# Refining a minibinder against a Sphingomonas HSP90-like ATPase

The target is a histidine kinase/DNA gyrase B/HSP90-like ATPase from Sphingomonas, possibly a single domain of it.

Target sequence: MDGLAYFRSSGRRAVPIACSIFHIRLERAVNSWGKIEMSGVNILRAVENIRSGTTVYTPVIELIVNAIQAIRLSKAKGSLVDVMILRSRQTDLEDGIGEVDGFIVSDDGIGFNEQHRNSFDTIYSALKAKDGGKGFGRFTCLKYFENLSVQSVFFEDGRFRARSFNMGTATDIIVNEDVSDTEATATGSQVRIDGIKRTRFPDKGIDTISRDLLPVFRPPIS

Starting binder: MEDELEIRQFTMEVLRELGELPDENFDLIRIIYRRGDGDDDDDDGWLAFLQRYFPRVFPPRRR

The predicted pose of the binder on its target:
């Protein structure tokens, strides 16, 4: 029984939720995305589903999904996705809660190896092409946030390597990419989005944000 | 809860090492993915999972 559960850390409250999920073989994720590249049909189906009804929460959910996929590609070792809600230092004195400045989504999955890196590039290149090359007007990540940056560690050919990059705002999806050897001994990724394009994020409270990000988890079906 | 304290301590340590430590004013949601017994990993299974758990982004009905 696969499941998703979560804890919150805001004022020392935690709400664990457990769900059941059927599983997906880890090796096929790369082949799936790679096969679609030539025809574009399965990628376009995924893109069409994503673009329907987008909100400011859509980019955060996409990052959570990317993190879960990296976990599913690991050999039963990864299990955690942490969503850190970044808040402004300048708080409203009446409620004491800072505005949302961005998110960091971290996972203990396989990291951005070549397969995962190419899958990310393929998906967002397809979204950009469908939008007529007008930049990221309909890309969810850069529709609502100015910046996306990635730091990760992956294991390949008997050694750990680090990969970092940004999401580009012009021609290329992946820019400022660096790949180097690392002394790290565990794989994972951290993806940061920030620079909210509107005046502010519509919700401040962790309860509201949790419901919008994880609506199914709160009351799992019996 | 002890899990909340451990999550905060771990996250703070990782962010300090990366030099991107946020101010004390942040919140954390930890999602736990638990694997089941089946290993049916195809495109339809992944899409069904996305539709089940993230229906606002991946709506379950297309036809």
């Amino acid at each position: 029984m696969d499941g998703l559960a979560y804890f919150r850390s805001s004022g020392r409250r935690a709400v664990p939720i457990a769900c059941s999920i059927f599983h997906i073989r880890l090796e096929r994720a790369v082949n799936s995305w790679g096969k679609i590249e030539m025809s574009g049909v399965n990628i376009l189906r995924a893109v069409e589903n994503i673009r329907s009804g987008t909100t400011v929460y859509t980019p955060v959910i996409e990052l959570i999904v990317n993190a879960i996929q990296a976990i599913r590609l690991s050999k039963a070792k990864g299990s955690l996705v942490d969503v850190m809600i970044l808040r402004s230092r300048q708080t409203d004195l009446e409620d004491g809660i800072g505005e949302v400045d961005g998110f960091i989504v971290s996972d203990d999955g396989i990291g951005f190896n070549e397969q995962h890196r190419n899958s990310f590039d393929t998906i967002y290149s397809a979204l950009k092409a469908k939008d007529g090359g007008k930049g990221f007007g309909r890309f969810t990540c850069l529709k609502y946030f100015e910046n996306l940056s990635v730091q990760s560690v992956f294991f390949e050919d008997g050694r750990f390597r680090a990969r970092s990059f940004n999401m580009g705002t012009a021609t290329d999806i992946i820019v400022n990419e660096d790949v180097s050897d690392t002394e790290a001994t565990a794989t994972g990724s951290q993806v940061r989005i920030d620079g909210i394009k509107r005046t502010r994020f519509p919700d401040k409270g962790i309860d509201t944000i949790s419901r919008d990000l994880l609506p199914v988890f709160r009351p799992p079906i019996s | 809860m002890e899990d909340e304290l451990e999550i905060r301590q771990f996250t703070m340590e990782v962010l300090r090492e990366l030099g991107e430590l946020p101010d004390e004013n942040f919140d954390l949601i930890r999602i736990i993915y638990r694997r089941g017994d089946g290993d049916d990993d195809d495109d339809d299974g992944w899409l069904a999972f996305l539709q089940r758990y993230f229906p606002r982004v991946f709506p379950p009905r297309r036809r």

Every structure and outcome here reflects how a computational model sees the interface, and none is a laboratory measurement.

## The second strand and the loops beyond it

The first mutant is E4Q+I29H. Binder E4, in the first strand, has no steady partner, while I29, in the second, pairs its backbone with target V83 and rests against target Y6, I206 and S210. Predicted binding is much weaker, and the starting design remains the running best. The mutant cannot be placed reliably on the target. A polar histidine may suit the surface around target I206 poorly, although the two mutations cannot be separated.

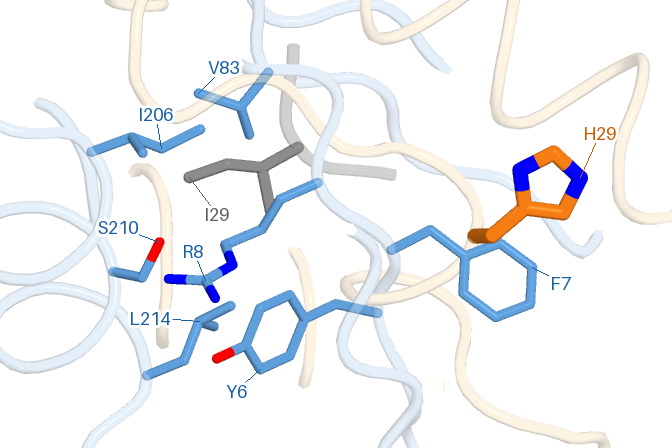
I29H overlaid on the earlier pose, with the old side chain gray, the new one orange and target residues, including Y6, V83, I206 and S210, blue. Each close-up shows one of several predicted models, with close polar atoms joined by dashes; the text goes by what most predictions agree on, which may be fewer bonds.

I31D+Y33F lies farther along the second strand. Binder I31 nestles among target I64, V81 and L214, and Y33 lies against target I68, I71 and R72 while hydrogen bonding to target D2. The pair is computed to be strongly unfavorable, and no dependable pose emerges. Aspartate is the likelier culprit, since burying a charge among aliphatic side chains is costly, but the missing tyrosine hydroxyl could contribute.

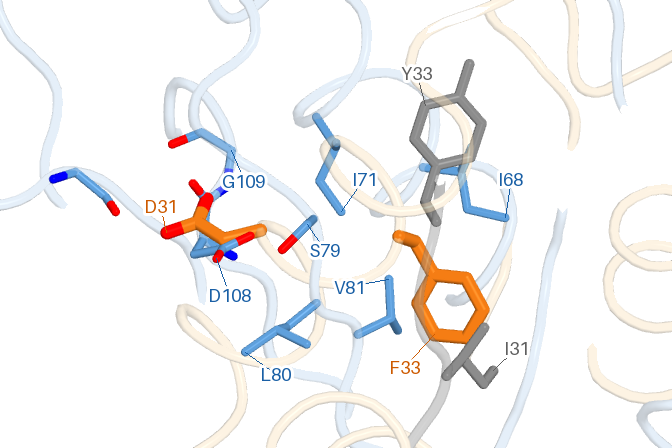
I31D+Y33F overlaid on the earlier pose, with target I68, I71, S79 and V81.

In R35Q+D43E+F58Y, the original R35 hydrogen bonds to the backbone of target I71, D43 in the second helix grazes target N42, and F58 meets target I50. The combination is expected to help and becomes the running best. In a shifted pose, Q35 contacts target L26 and R72, E43 just reaches target R45, and Y58 touches target A46 and I50 while hydrogen bonding to target E62. Binder W46 and L47 gain contacts, whereas D27 and G36 lose some. Better seating of the second helix may explain the gain, but no single mutation can claim it.

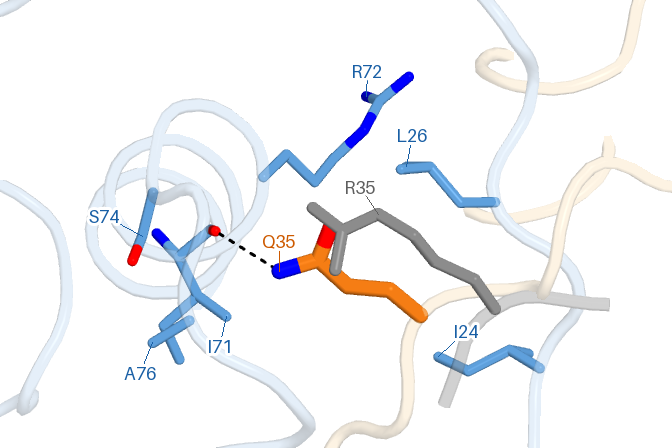
R35Q with target L26, I71 and R72, the old binder overlaid on the new pose.

E17F+F26V replaces binder E17, which has no lasting contact, and F26, which leans on target M84. It is predicted to diminish binding sharply, leaving the binder's position uncertain. Valine may be too short to cover the methionine, or an exposed phenylalanine may disturb the binder's first helix.

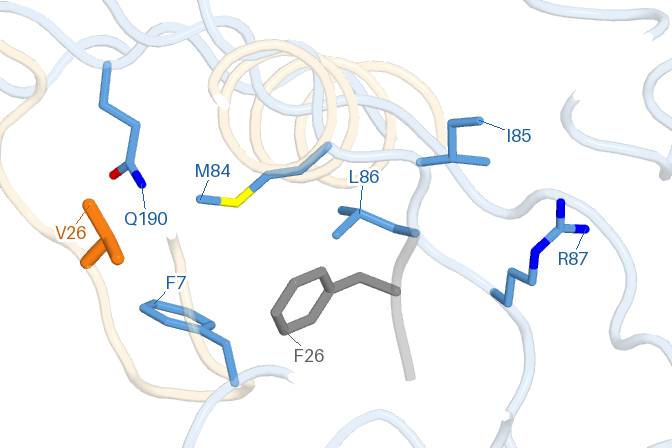
F26V overlaid on the earlier pose, with target M84, I85 and L86.

M12E+Q35R alters binder M12, which lacks a steady partner, and restores arginine where Q35 touches target L26 and R72. Predicted binding is essentially unchanged, so the running best keeps Q35. The pose shifts, and R35 hydrogen bonds to the backbone of target R72 but approaches the positive charge of target R28. These effects may cancel, and glutamine seems unlikely to explain the earlier gain alone.

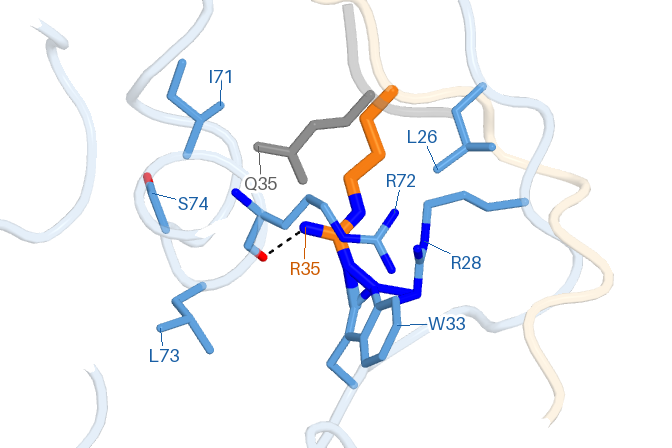
Q35R beside target L26, R28 and R72.

## The loops that flank the binder's helices

E24W+F54S involves two very different sites. Binder E24 only brushes target R89, whereas F54 sits among target I61, I64, V65, I68 and L214. The mutant is expected to hurt greatly. The binder adopts another pose, in which W24 skims target R28, A29 and R89 and S54 holds no steady contact. A small polar serine probably cannot replace an aromatic ring in so hydrophobic a patch.

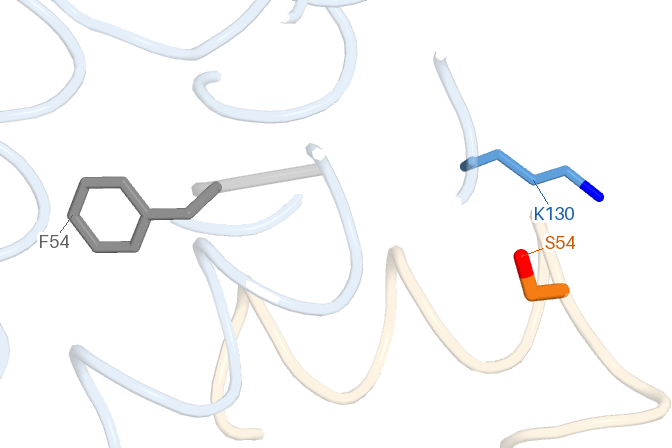
F54S with target K130, the old binder overlaid on the new pose.

Next comes L15R+L18V+Y58F. In the binder's first helix, L15 grazes target M84 and L18 has no regular partner, while Y58 contacts target A46, I50 and E62. The result is computed to be roughly neutral, and the running best stands. With a shift in pose, R15 brushes target R8, V18 stays clear, and F58 keeps its packing without the hydrogen bond. The ring may therefore matter more than the hydroxyl, though a new salt bridge from binder D3 to target R72 could mask a loss.

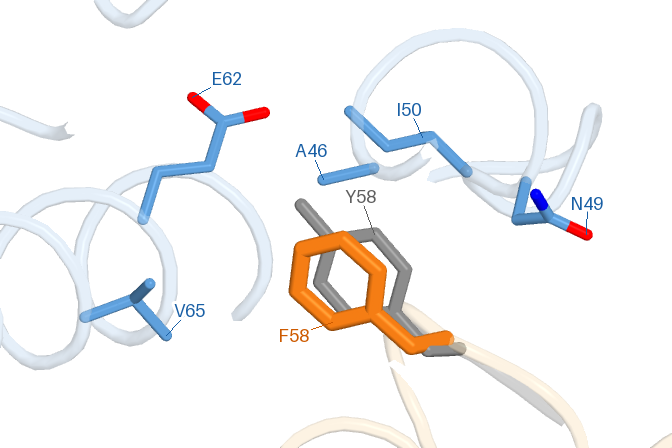
Y58F beside target A46, I50 and E62.

## The strands and their adjoining loops

I29A+D41S+P55L changes binder I29, which lies against target I206 and S210, along with D41, lightly touching target E27, and P55, resting on target P215. Predicted binding is far weaker, and no trustworthy arrangement is found. Alanine may leave a gap where isoleucine fits, and removing the proline may also loosen its loop.

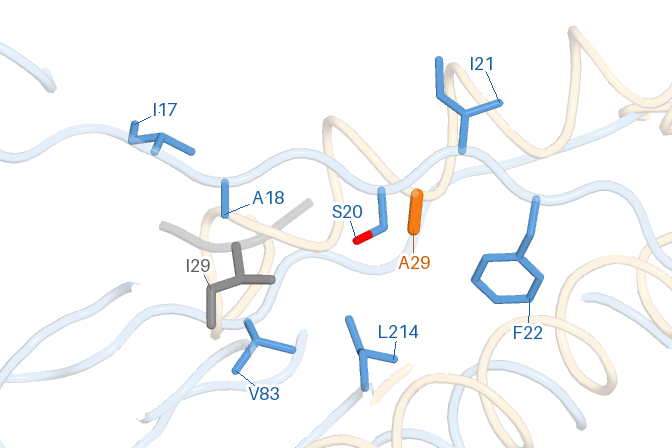
I29A overlaid on the earlier pose, with target I17, I21, V83 and L214.

In R8K+Y33H+R34F, binder R8 starts without a steady contact, Y33 lies against target I68, I71 and R72, and R34 skims target F22, H23, I24 and G78. Predicted binding hardly changes, and the mutations are not kept. The pose, however, is different: K8 meets target F22, H33 pairs its backbone with target I17 and A18, and F34 pairs with target I85 and R87. The strand has found other partners, so this tie does not show that histidine can fill the tyrosine's original site.

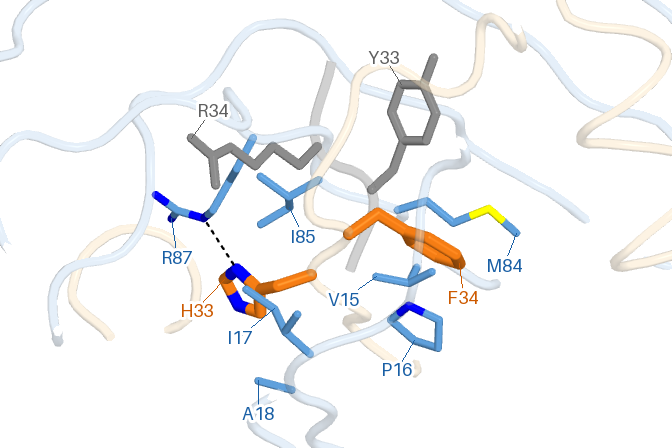
Y33H+R34F with target I17, A18, I85 and R87, the old binder overlaid on the new pose.

Q9L+N25P replaces binder Q9, which has no lasting contact, and N25, whose backbone hydrogen bonds to that of target R87. The pair is predicted to boost binding greatly and is carried forward into the running best. L9 now settles against target I206, S210 and P219, while P25 keeps the backbone bond and rests against target R87 and R89. As the pose shifts, binder L5 reaches target I68 and binder I7 reaches target F217. Leucine plausibly draws the first strand onto a hydrophobic surface while proline stiffens the loop, but their separate shares are unknown.

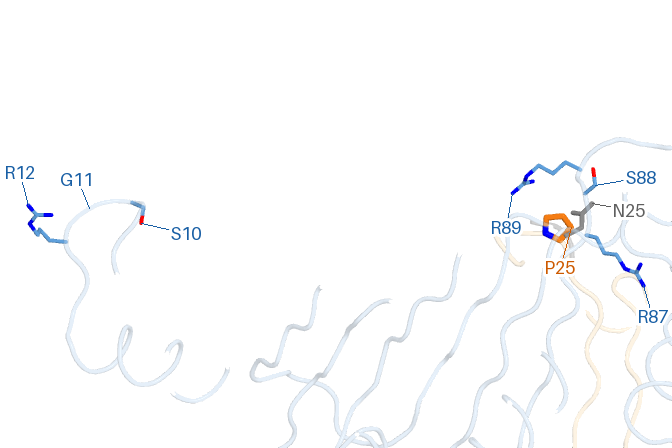
N25P beside target R87, S88 and R89.

## The hydrophobic face around target I68

I7V+W46F+V57L exchanges hydrophobic residues for close relatives. Binder I7 touches target F217, W46 spans target V65, I68, Q69 and R72, and V57 contacts target I50, T58 and I61 while pairing its backbone with target R51. The mutant is computed to be unfavorable. In the shifted pose V7 meets target L214 and F217, but F46 retains only target I68 and R72, and L57 loses the backbone bond. Reduced coverage by the smaller ring and a displaced loop are both plausible causes.

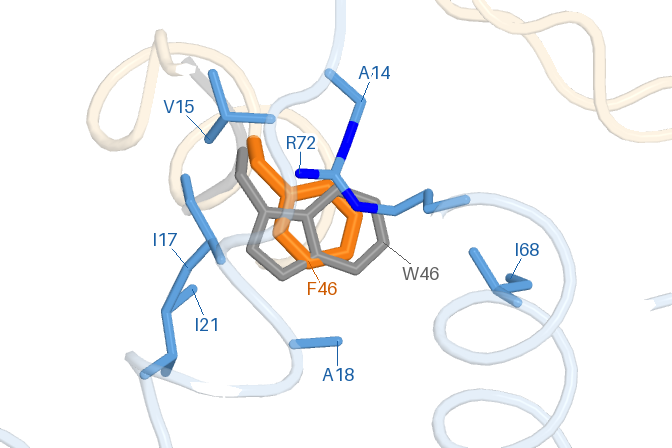
W46F with target I68 and R72, the old binder overlaid on the new pose.

I31L+W46F again replaces the tryptophan that spans the target helix, now together with binder I31, which fits among target I64, V81 and L214. This is expected to hurt severely, and the binder has no reliable placement. The larger penalty than in the previous W46F mutant casts suspicion on I31L, although the companion mutations differ. Leucine lacks the beta branching that favors a strand, so shape may matter here as well as hydrophobicity.

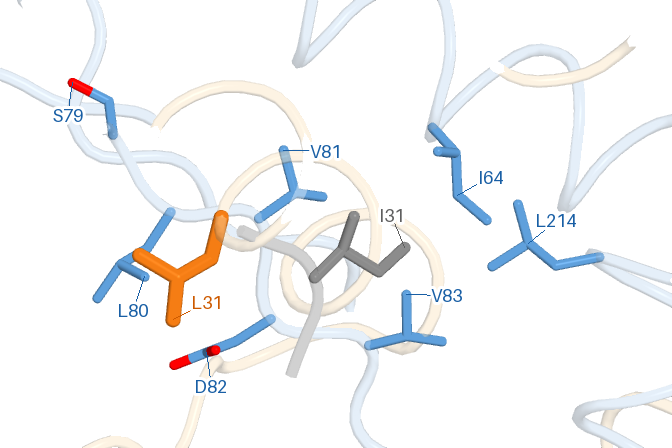
I31L overlaid on the earlier pose, with target I64, V81 and L214.

F49W+P55V acts where binder F49 touches target I68 and P55 touches target P215. Predicted binding is much weaker. W49 still meets target I68 and V55 meets target L214, but in a different pose. The bulkier ring may not fit the original arrangement, or the loop may rely on proline, as the mutant containing P55L also hints.

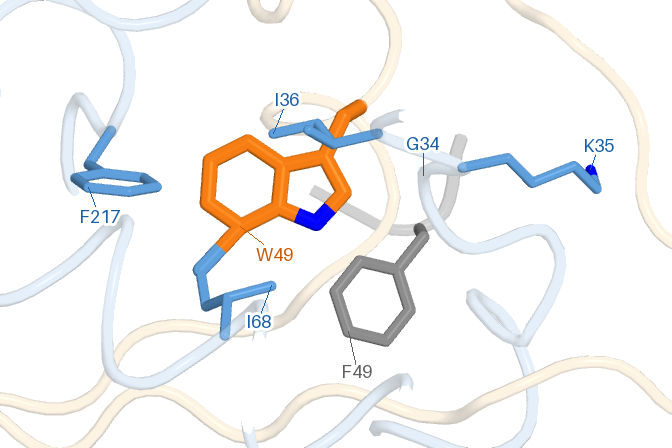
F49W with target I36, I68 and F217, the old binder overlaid on the new pose.

## Along the target's paired strand

In L28M+I29W+Y33H, the outgoing L28 contacts target D82, I29 contacts target I85, I206 and S210, and Y33 contacts target I68, I71 and R72. The change is computed to be highly unfavorable, with no credible pose. Tryptophan may crowd its site. Histidine, alanine and tryptophan at binder position 29 all accompany large predicted losses, suggesting a close fit for isoleucine, though none is tested alone.

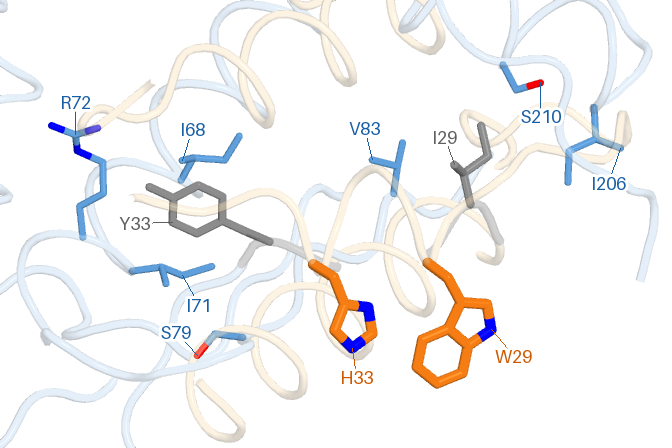
I29W+Y33H overlaid on the earlier pose, with target I68, I71, R72, I206 and S210.

E24N+F26L+Y33L removes a charge and two rings. In the running best, E24 touches target L86 and forms a salt bridge with target R192, F26 covers target M84 and L86, and Y33 occupies its site by target I68, I71 and R72. The mutations are predicted to diminish binding greatly, and the pose is unresolved. Neutral asparagine cannot keep the salt bridge, and the leucines probably cover less surface than the rings.

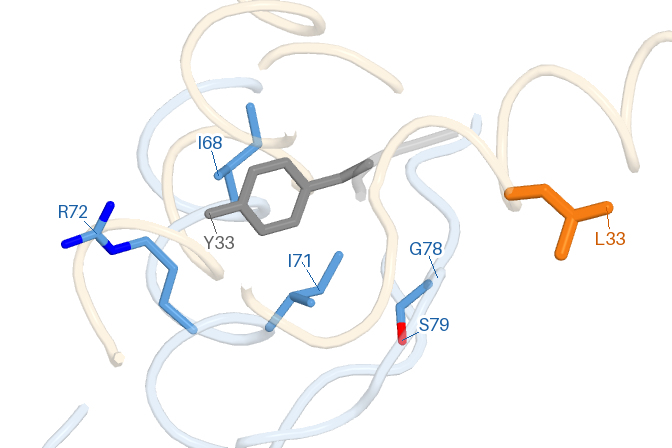
Y33L overlaid on the earlier pose, with target I68, I71, R72 and S79.

## The second helix and the C-terminal loop

F10T+L47N puts polar residues in place of binder F10, which grazes target I206, and L47, which touches target N49. Predicted binding is far weaker. T10 brushes target L80, N47 holds no steady contact, and the shifted pose costs binder L5, I7 and L9 contacts even as P22 gains some. The modest contacts of the old residues do not explain so large an effect; perhaps they support the binder's own fold.

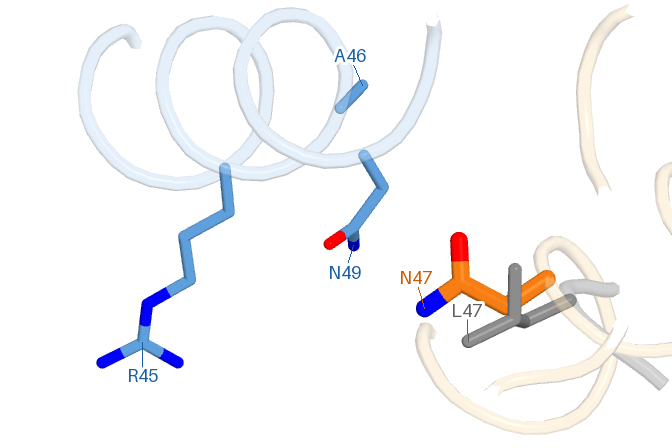
L47N beside target R45, A46 and N49.

With E43I+F54H+R56Q, the residues replaced are E43, salt bridged to target R45; F54, among target I61, I64, V65, I68 and L214; and R56, which lies against target Y57 and I61 and forms a salt bridge with target D212. The mutant is expected to hurt. After a shift in pose, I43 meets target E37 and V41, H54 touches target I61 and P215 and hydrogen bonds to the backbone of target D212, and Q56 only skims target R51. These contacts probably fail to repay the lost charge pairing and hydrophobic burial.

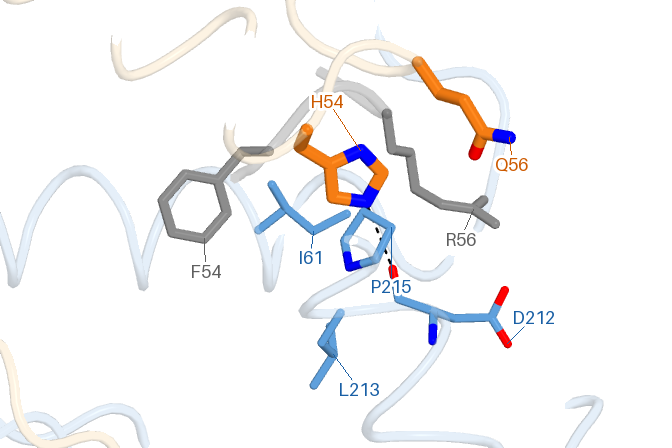
F54H+R56Q with target I61, D212 and P215, the old binder overlaid on the new pose.

## The whole interface

The best design overall carries Q9L+N25P+R35Q+D43E+F58Y. Its predicted binding is far stronger than that of the starting design, and its interface is modelled with confidence.

Final binder: MEDELEIRLFTMEVLRELGELPDEPFDLIRIIYRQGDGDDDDEDGWLAFLQRYFPRVYPPRRR

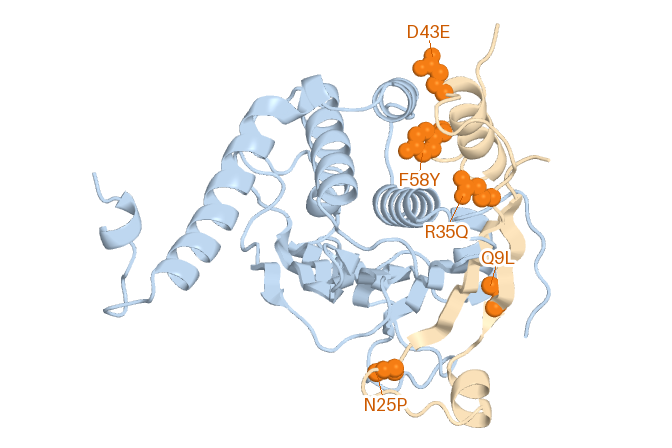
The final complex, with the target pale blue, the binder pale orange and side chains that differ from the start as orange spheres.

The predictions favor a binder whose backbone pairs with the target strand from S79 to R87. On the binder, they favor isoleucines at 29 and 31, aromatic rings at 26 and 33 in this pose, and E24, D27 and R30 opposite target R192, R87 and D82, respectively. The largest gain comes with leucine at 9 and proline at 25 together, which brings binder L5, I7 and L9 onto hydrophobic surface around target I68, I206 and F217.

Against the target's helices, the favored binder offers a broad ring at 46, phenylalanines at 49 and 54, proline at 55 and valine at 57, bordered by E43 and R56 opposite target R45 and D212. Position 35 appears to accept glutamine or arginine, and position 58 tyrosine or phenylalanine.

The predictions disfavor adding polarity at binder positions 10, 29, 31, 47 and 54, reshaping the second strand's isoleucines, shrinking F26 or W46, and removing P55. Because every mutant combines several mutations, these preferences remain inferences, firmest where different mutants at one position agree.